The site on SirA, a protein from the Pasteurellaceae, poses a mixed chemical problem. Its strands offer backbone groups that need hydrogen-bond partners, while charged and greasy side chains lie close together, and an antibody Fv has to accommodate all of them. The structures and outcomes described here are computed, and no measured affinity supports them.

Target sequence: MQYRLDLTGYICPLPLLMARQVLDKLEKGAILTLFLNHTSAVTDFVSLCEQQGYQLISTENSADKFILTIKK

Starting design: VH: QVQLQQSGAEVKKPGESLKISCKGSGYSFTSDDIGWVRQMPGKGLEWMGIIDPHHDYIRYSPSFQGQVTISADKSISTAYMQWSSLKASDTAMYYCARVEVEPLSPGIWRLPSDFDIWGQGTMVTVSS VL: DIQMTQSPSTLSASVGDRVTITCRASQSIGSDLAWYQQKPGKAPKLLIYQASNLQSGVPSRFSGSESGTEFTLTISSLQPDDFATYYCQQNSVYPNTFGQGTKLEIK

Co-folded model of the target and the binder:
Amino acid sequence: MQYRLDLTGYICPLPLLMARQVLDKLEKGAILTLFLNHTSAVTDFVSLCEQQGYQLISTENSADKFILTIKK
Amino acid sequence: QVQLQQSGAEVKKPGESLKISCKGSGYSFTSDDIGWVRQMPGKGLEWMGIIDPHHDYIRYSPSFQGQVTISADKSISTAYMQWSSLKASDTAMYYCARVEVEPLSPGIWRLPSDFDIWGQGTMVTVSS
Amino acid sequence: DIQMTQSPSTLSASVGDRVTITCRASQSIGSDLAWYQQKPGKAPKLLIYQASNLQSGVPSRFSGSESGTEFTLTISSLQPDDFATYYCQQNSVYPNTFGQGTKLEIK
């Protein structure tokens, strides 16, 4: 199942905490696309994936947002 | 009723540009994705890419990355596919299709189905 | 990329037959599989989503099932309207690859 989560309205540390809570509730194998504003540190999400055993499929930097894709 | 209306058939020569359209009606255009599918004559279906008009989020199949441009104009509920220089191998039927996006809560969506509504197709013929 | 392998490529059957079409994913996709029907000169039509959920307006003789990376479309009693080409598609990760198709022909 693919999911999308828009966190562009939030500032650190809320995006990381909210993403963690959503991922905890999703089924194994779920694909989550995150939309983040540029105040977020992408490295925090890399660390989250490493710690939890999630797969970080892609990161993208556009003019107004970061876009991350995670497989649970 | 939800409908996707595609632009009419095109006959082109190699090297020409082309922009084809897919107009959505009967639903909120920015609420769902539009995907594009190629079908070469007598062949199967090929996933080309998608656009989420709300986030301006676009993904291409690696086979089509750099070969076409997917875009949308939200003000007229229309998605586009565009070639800068057509090749004879671009001769095919091109479909647009909607991917239903289900809101779960504010800022969270899921995609429970894939292409639930299809356009009628745009036949593109590229020959000398 | 995830490869989707359909079998058989062509299937001949009679009205009233039970028909099965198989699709295998090259890696785990969970239940993220759709089935489509396409008739000549027409756009594809969604039959099944999330491996086993029947799309609204699709006859109940169509069903989908899964076991590991193998997915099956079943038509319990074939009707004249069911002669078409069938495609599976995974929607787990982009690109959302299609199977090569199965043409269901009248015997």

Numbering runs sequentially along each chain, without an antibody numbering scheme. Binder residues are marked VH or VL, and the others belong to the target. The starting design, whose CDR-H3 pairs backbone to backbone with target Q2, R4 and D6, is the initial running best.

The first candidate is VH L111Q in CDR-H3, where leucine makes a backbone hydrogen bond with target Q2 and rests against Q2 and R4. Computed binding goes down sharply. Glutamine keeps the backbone bond and adds a hydrogen bond to R4, but loses the close packing. A polar bond seems poor payment for that nonpolar cover, and the swap is dropped.

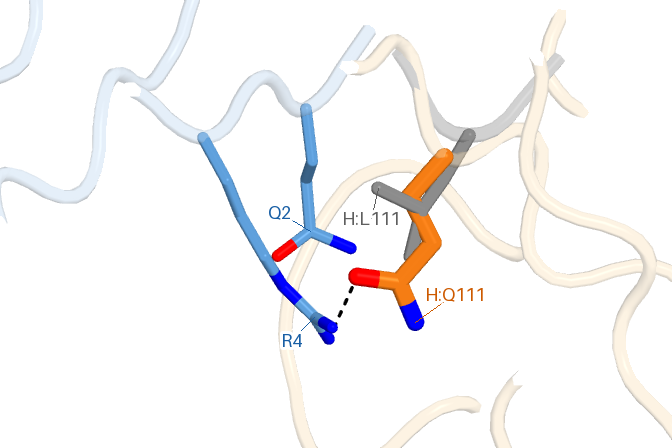
VH L111Q beside target Q2 and R4, with the old side chain gray, the new one orange and target residues blue, as in all close-ups. The close-ups each come from a single predicted structure, whose polar contacts are dashed; some don't hold up in repeat predictions, and the text doesn't count them.

VH D33N changes a CDR-H1 aspartate that forms a salt bridge with target R4. The candidate ranks far lower and is set aside. Asparagine only grazes R4, and neighbouring contacts rearrange, with VH D52 and Y57 no longer pressed against the arginine. Since the two side chains are nearly the same size, the missing negative charge is the likely cause.

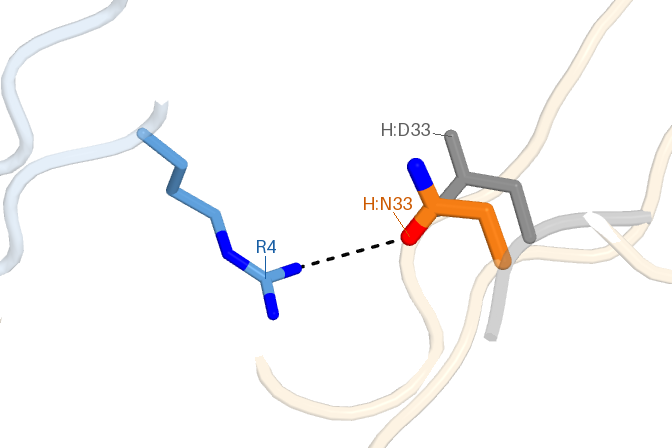
VH D33N with target R4.

VL S92Y replaces a CDR-L3 serine that only brushes target Q2 and I31. The modelled interface improves, making this the running best. Tyrosine lies against G29 and I31 and hydrogen-bonds to the G29 backbone. Its length probably lets it use a surface beyond serine's reach.

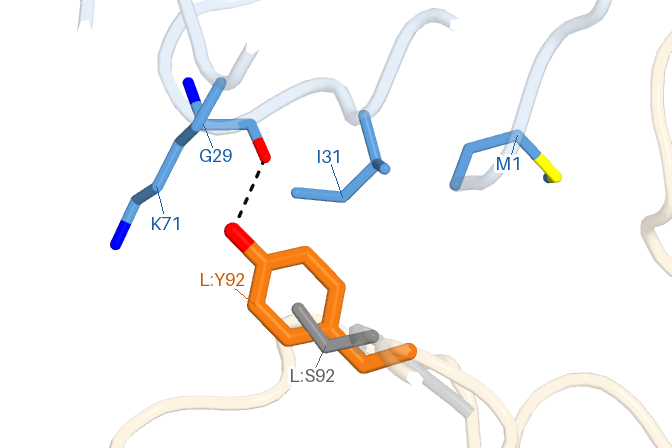
VL S92Y with target M1, G29, I31 and K71.

VH I108K and W109N come together in CDR-H3. The isoleucine touches target L5, while the tryptophan covers R4 and D6 and bonds to R4 through the backbone. The predicted effect is negative, so neither is kept. Lysine still touches L5 and asparagine retains the backbone bond, but the ring's contacts vanish. Either that loss or a charge beside greasy L5 could be responsible.

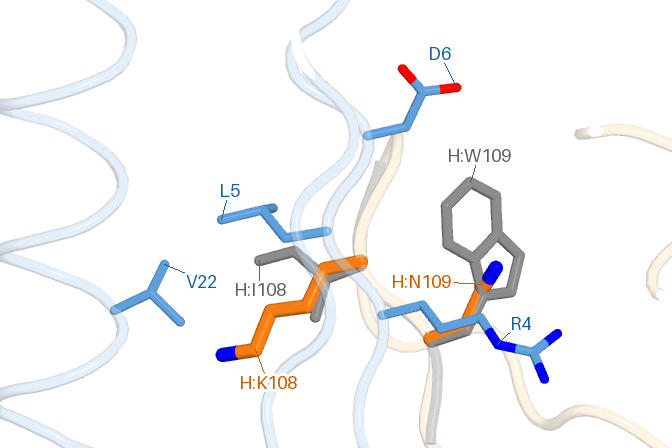
VH W109N and I108K with target R4, L5, D6 and V22.

VH S28T alters a CDR-H1 serine with no lasting target contact. The ranking is essentially unchanged. Threonine also stays clear of the target, so its extra methyl presumably has nothing to act on, and serine stays.

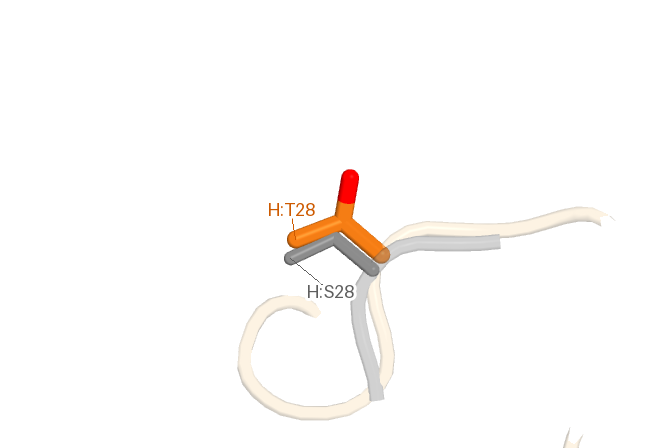
VH S28T, with no target residue close enough to draw.

The next candidate combines VH L111Q with P112L, replacing the leucine on target Q2 and R4 and the proline against M1. It is a much poorer predicted binder and is discarded. Glutamine holds on to Q2 alone, the new leucine finds no stable contact, and VH Y57 and VL Y94 lose contacts with R4 and Q2 respectively. L111Q was already very costly alone, so this says little about the proline.

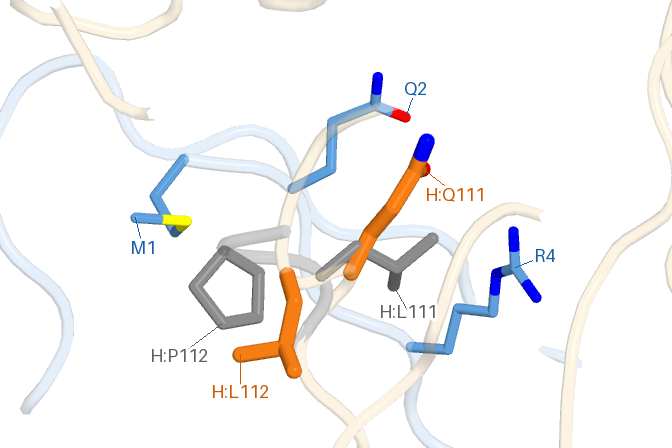
VH L111Q and P112L with target M1, Q2 and R4.

VH G107N adds a side chain to a CDR-H3 glycine whose backbone pairs with that of target D6. Computed binding goes up, and the swap joins VL Y92 in the running best. Asparagine preserves the pairing and adds a hydrogen bond to the D6 backbone, which plausibly secures this end of the loop.

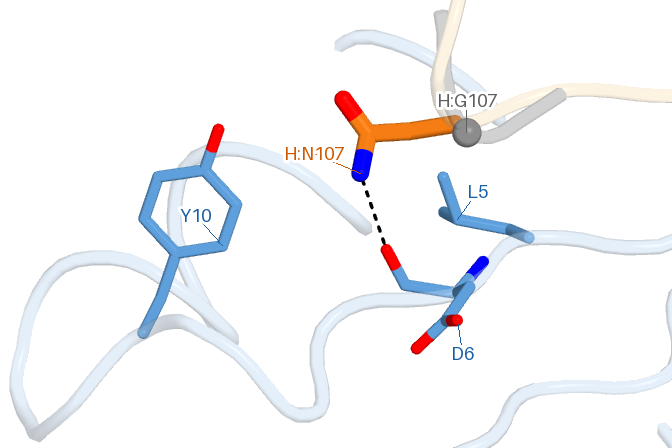
VH G107N with target L5, D6 and Y10.

VH L111Y is paired with VL Y92V, changing the leucine on target Q2 and R4 and the tyrosine on G29 and I31. The modelled interface deteriorates badly, and both are rejected. The new tyrosine touches Q2, Y3 and R4 and hydrogen-bonds to R4, while the valine makes a backbone bond to Q2 but gives up G29 and I31. VH P112 loses M1, and VL N91 loses its bond to Q2. Crowding by the larger ring and the vacated I31 patch may both contribute.

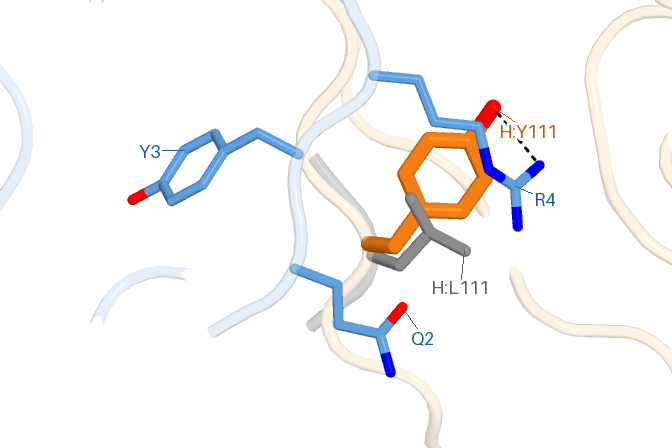
VH L111Y with target Q2, Y3 and R4.

VH I108F and VL V93I enlarge residues that touch target L5 and I31 respectively. This candidate ranks higher, and both swaps enter the running best. Phenylalanine spans Y3, L5 and helical V22, whereas the new VL isoleucine only skims Q2, I31 and I57. Nearby, VH N107 settles against D6 and VH R110 leaves M1. The ring's broader hydrophobic contact is a plausible explanation, although neither swap is tested alone.

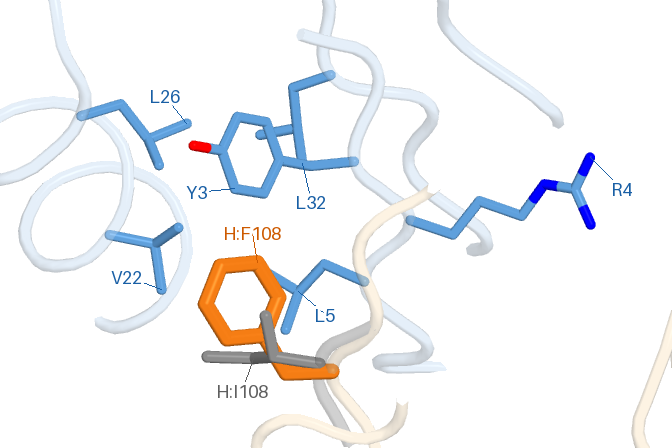
VH I108F with target Y3, R4, L5, V22, L26 and L32.

VH F108L and L111V shrink the ring on target Y3, L5 and V22 and the leucine on Q2 and R4. Computed binding holds about level, so the running best stands. Leucine at 108 keeps L5 and V22, and valine at 111 keeps all its predecessor's partners. Elsewhere VH S113 gains a hydrogen bond to Q2 as VL Y94 loses one, among other shifts. Both positions appear to tolerate a smaller nonpolar side chain, at least together.

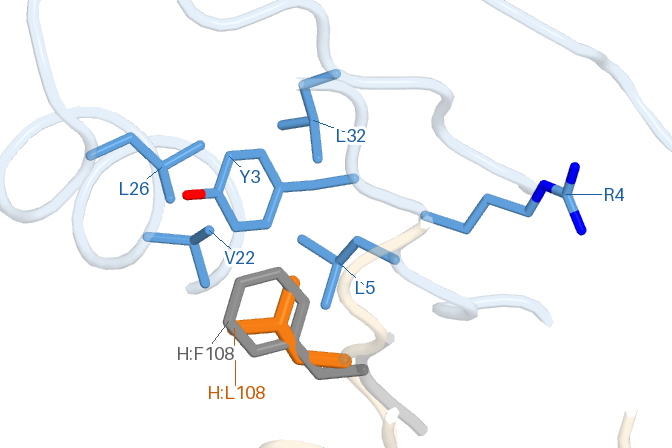
VH F108L with target Y3, R4, L5, V22, L26 and L32.

VL N96D puts a charge on a CDR-L3 residue that only grazes target Q2. The predicted effect is neutral, and the swap is not adopted. Aspartate stays just as marginal, apparently with no positive target partner to engage.

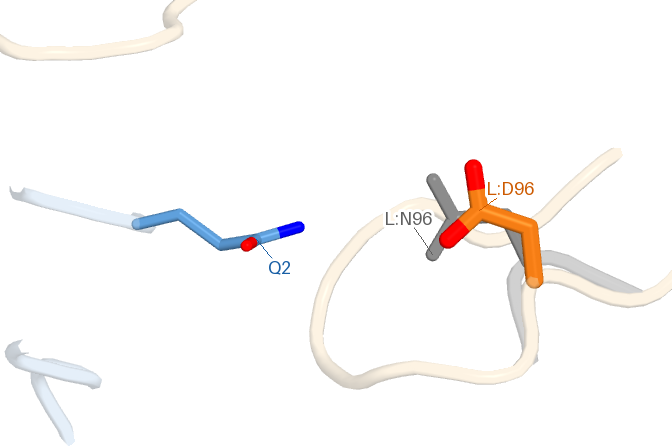
VL N96D with target Q2.

VL D32G removes a CDR-L1 side chain that hydrogen-bonds to the backbone of target M1. The candidate ranks about the same, and aspartate remains. Glycine makes no persistent contact, suggesting that this bond at the target's chain end is worth little.

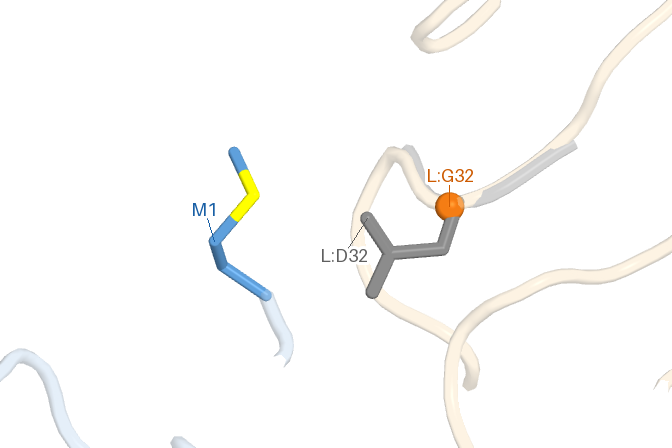
VL D32G with target M1.

VH Y57V, in CDR-H2, comes with VL I93F. The tyrosine lies across target R4, T33, F35 and I67, while the isoleucine skims Q2, I31 and I57. The modelled interface is neither better nor worse overall, and neither swap is retained. Valine keeps only F35, but phenylalanine settles onto I31, I57 and T69. A gain may offset a loss here, or both swaps may matter little.

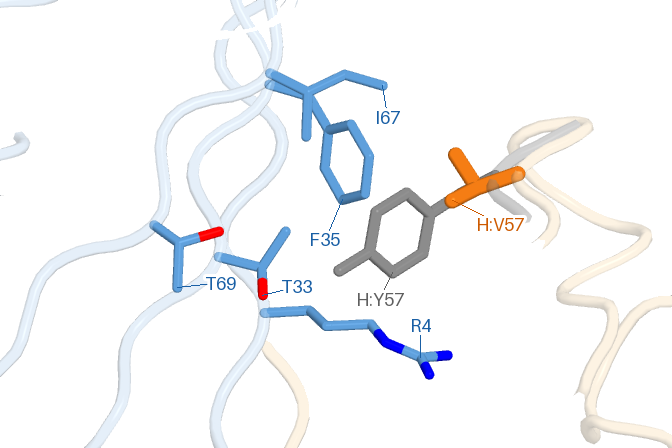
VH Y57V with target R4, T33, F35, I67 and T69.

VH R110T shortens a CDR-H3 arginine resting on target Y3. Computed binding hardly moves, so arginine stays. Threonine still touches Y3 and adds a hydrogen bond to the Q2 backbone. The positive charge therefore seems dispensable.

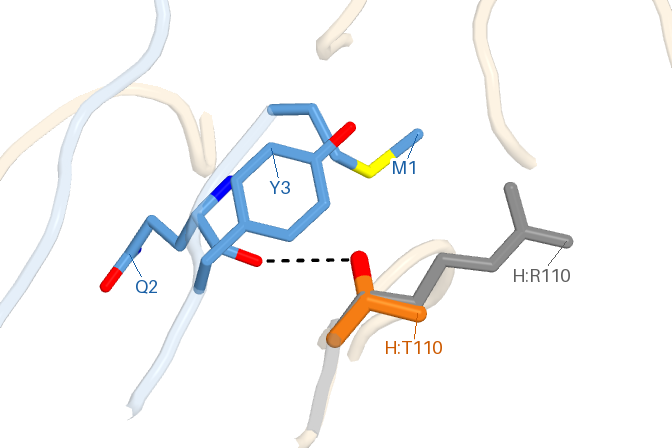
VH R110T with target M1, Q2 and Y3.

VH I50L changes a CDR-H2 residue at the fringe of target R4, and VH L104V a CDR-H3 residue against Y3. The result is a comparable predicted binder, leaving the running best as it is. Leucine at 50 remains marginal and valine at 104 falls out of contact, which suggests that this particular contact with Y3 contributes little.

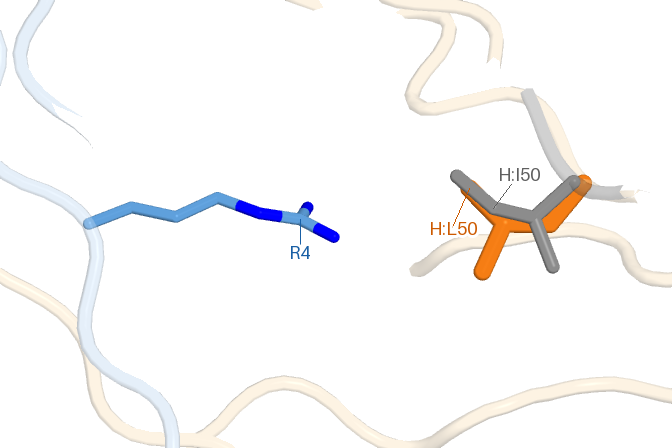
VH I50L with target R4.

VH D33Y and F108K replace the salt-bridge partner of target R4 and the ring on Y3, L5 and V22. The predicted effect is strongly negative, and the pair is dropped. The complex cannot be placed reliably, so no new contacts can be read. Losing the acid and putting a charge on the hydrophobic patch both fit earlier setbacks, but their shares cannot be separated.

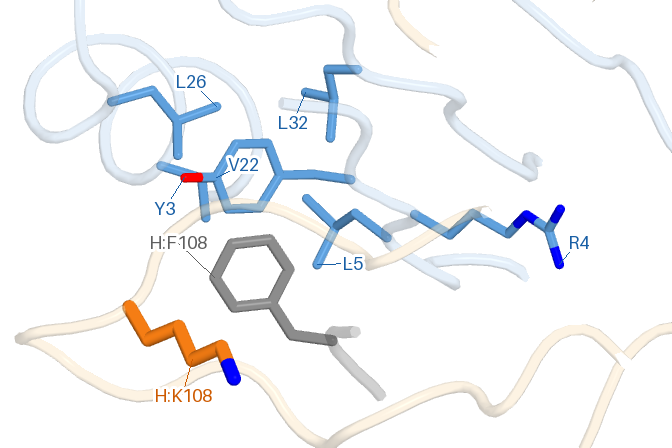
VH F108K laid onto the earlier design's pose, with target Y3, R4, L5, V22, L26 and L32.

VH H55W arrives with VL Y92P. The CDR-H2 histidine touches target D6 and F35, hydrogen-bonds to D6 and makes a backbone bond with K65, while the tyrosine holds G29 and I31. The candidate ranks lower and is not kept. Tryptophan spreads over D6, T8, F35 and K65 and keeps the backbone bond, but loses the hydrogen bond to D6. Proline merely brushes Q2 and I31. Giving up the helpful tyrosine could explain the decline, so tryptophan's own effect is unclear.

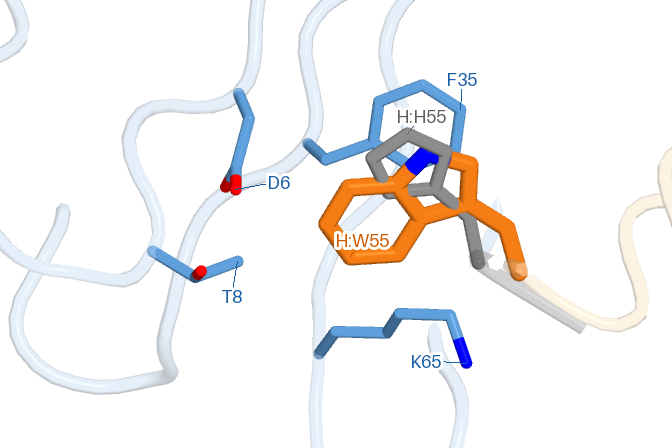
VH H55W with target D6, T8, F35 and K65.

VH Y57F removes the hydroxyl from the ring lying across target R4, T33, F35 and I67. Computed binding is steady, and tyrosine stays. Phenylalanine touches the same residues, implying that the hydroxyl adds little.

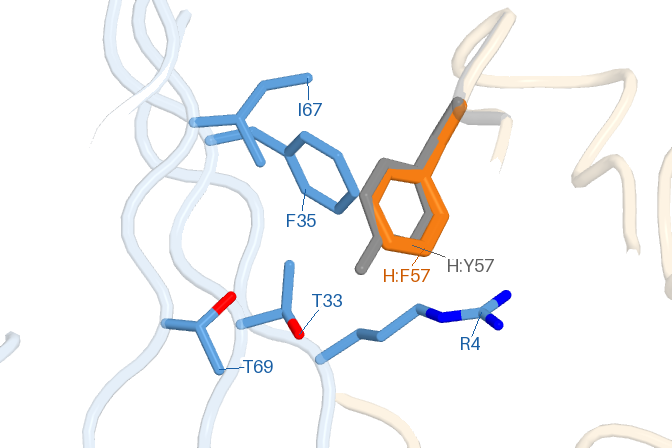
VH Y57F with target R4, T33, F35, I67 and T69.

The best design overall carries VH G107N and I108F with VL S92Y and V93I. It is a far better predicted binder than the start, and its interface is modelled with confidence.

Final design: VH: QVQLQQSGAEVKKPGESLKISCKGSGYSFTSDDIGWVRQMPGKGLEWMGIIDPHHDYIRYSPSFQGQVTISADKSISTAYMQWSSLKASDTAMYYCARVEVEPLSPNFWRLPSDFDIWGQGTMVTVSS VL: DIQMTQSPSTLSASVGDRVTITCRASQSIGSDLAWYQQKPGKAPKLLIYQASNLQSGVPSRFSGSESGTEFTLTISSLQPDDFATYYCQQNYIYPNTFGQGTKLEIK

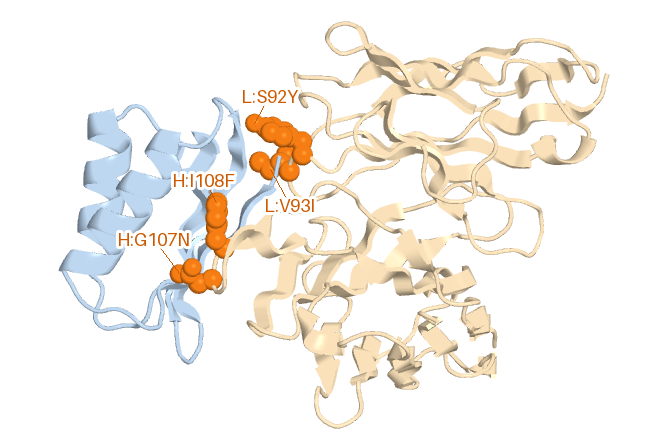
The whole final complex, with the target pale blue, the binder pale orange and side chains that differ from the start as orange spheres.

The predictions favor a CDR-H3 that pairs with the target backbone from Q2 to D6, with R4 held by acids and nonpolar cover. The clearest preferences are a negative charge at VH 33 and a compact nonpolar residue at VH 111, leucine or perhaps valine. VH D52 also forms a salt bridge with R4, and VH R59 with E60, but neither is tested.

Around that core, the predictions favor asparagine at VH 107 for the D6 backbone and tyrosine at VL 92 for G29 and I31. They also point to phenylalanine or leucine at VH 108 for L5 and V22, and to keeping VH W109 and H55, though that evidence comes from paired swaps. VH 57 accepts either tyrosine or phenylalanine, and VH 28, VH 110, VL 32 and VL 96 tolerate the swaps tried.

The changes to avoid, on these predictions, are neutralizing VH D33, placing glutamine at VH 111 and, less certainly, putting tyrosine at VH 111 or lysine at VH 108. An added hydrogen bond is unlikely to help this interface when it comes at the cost of close nonpolar packing around R4.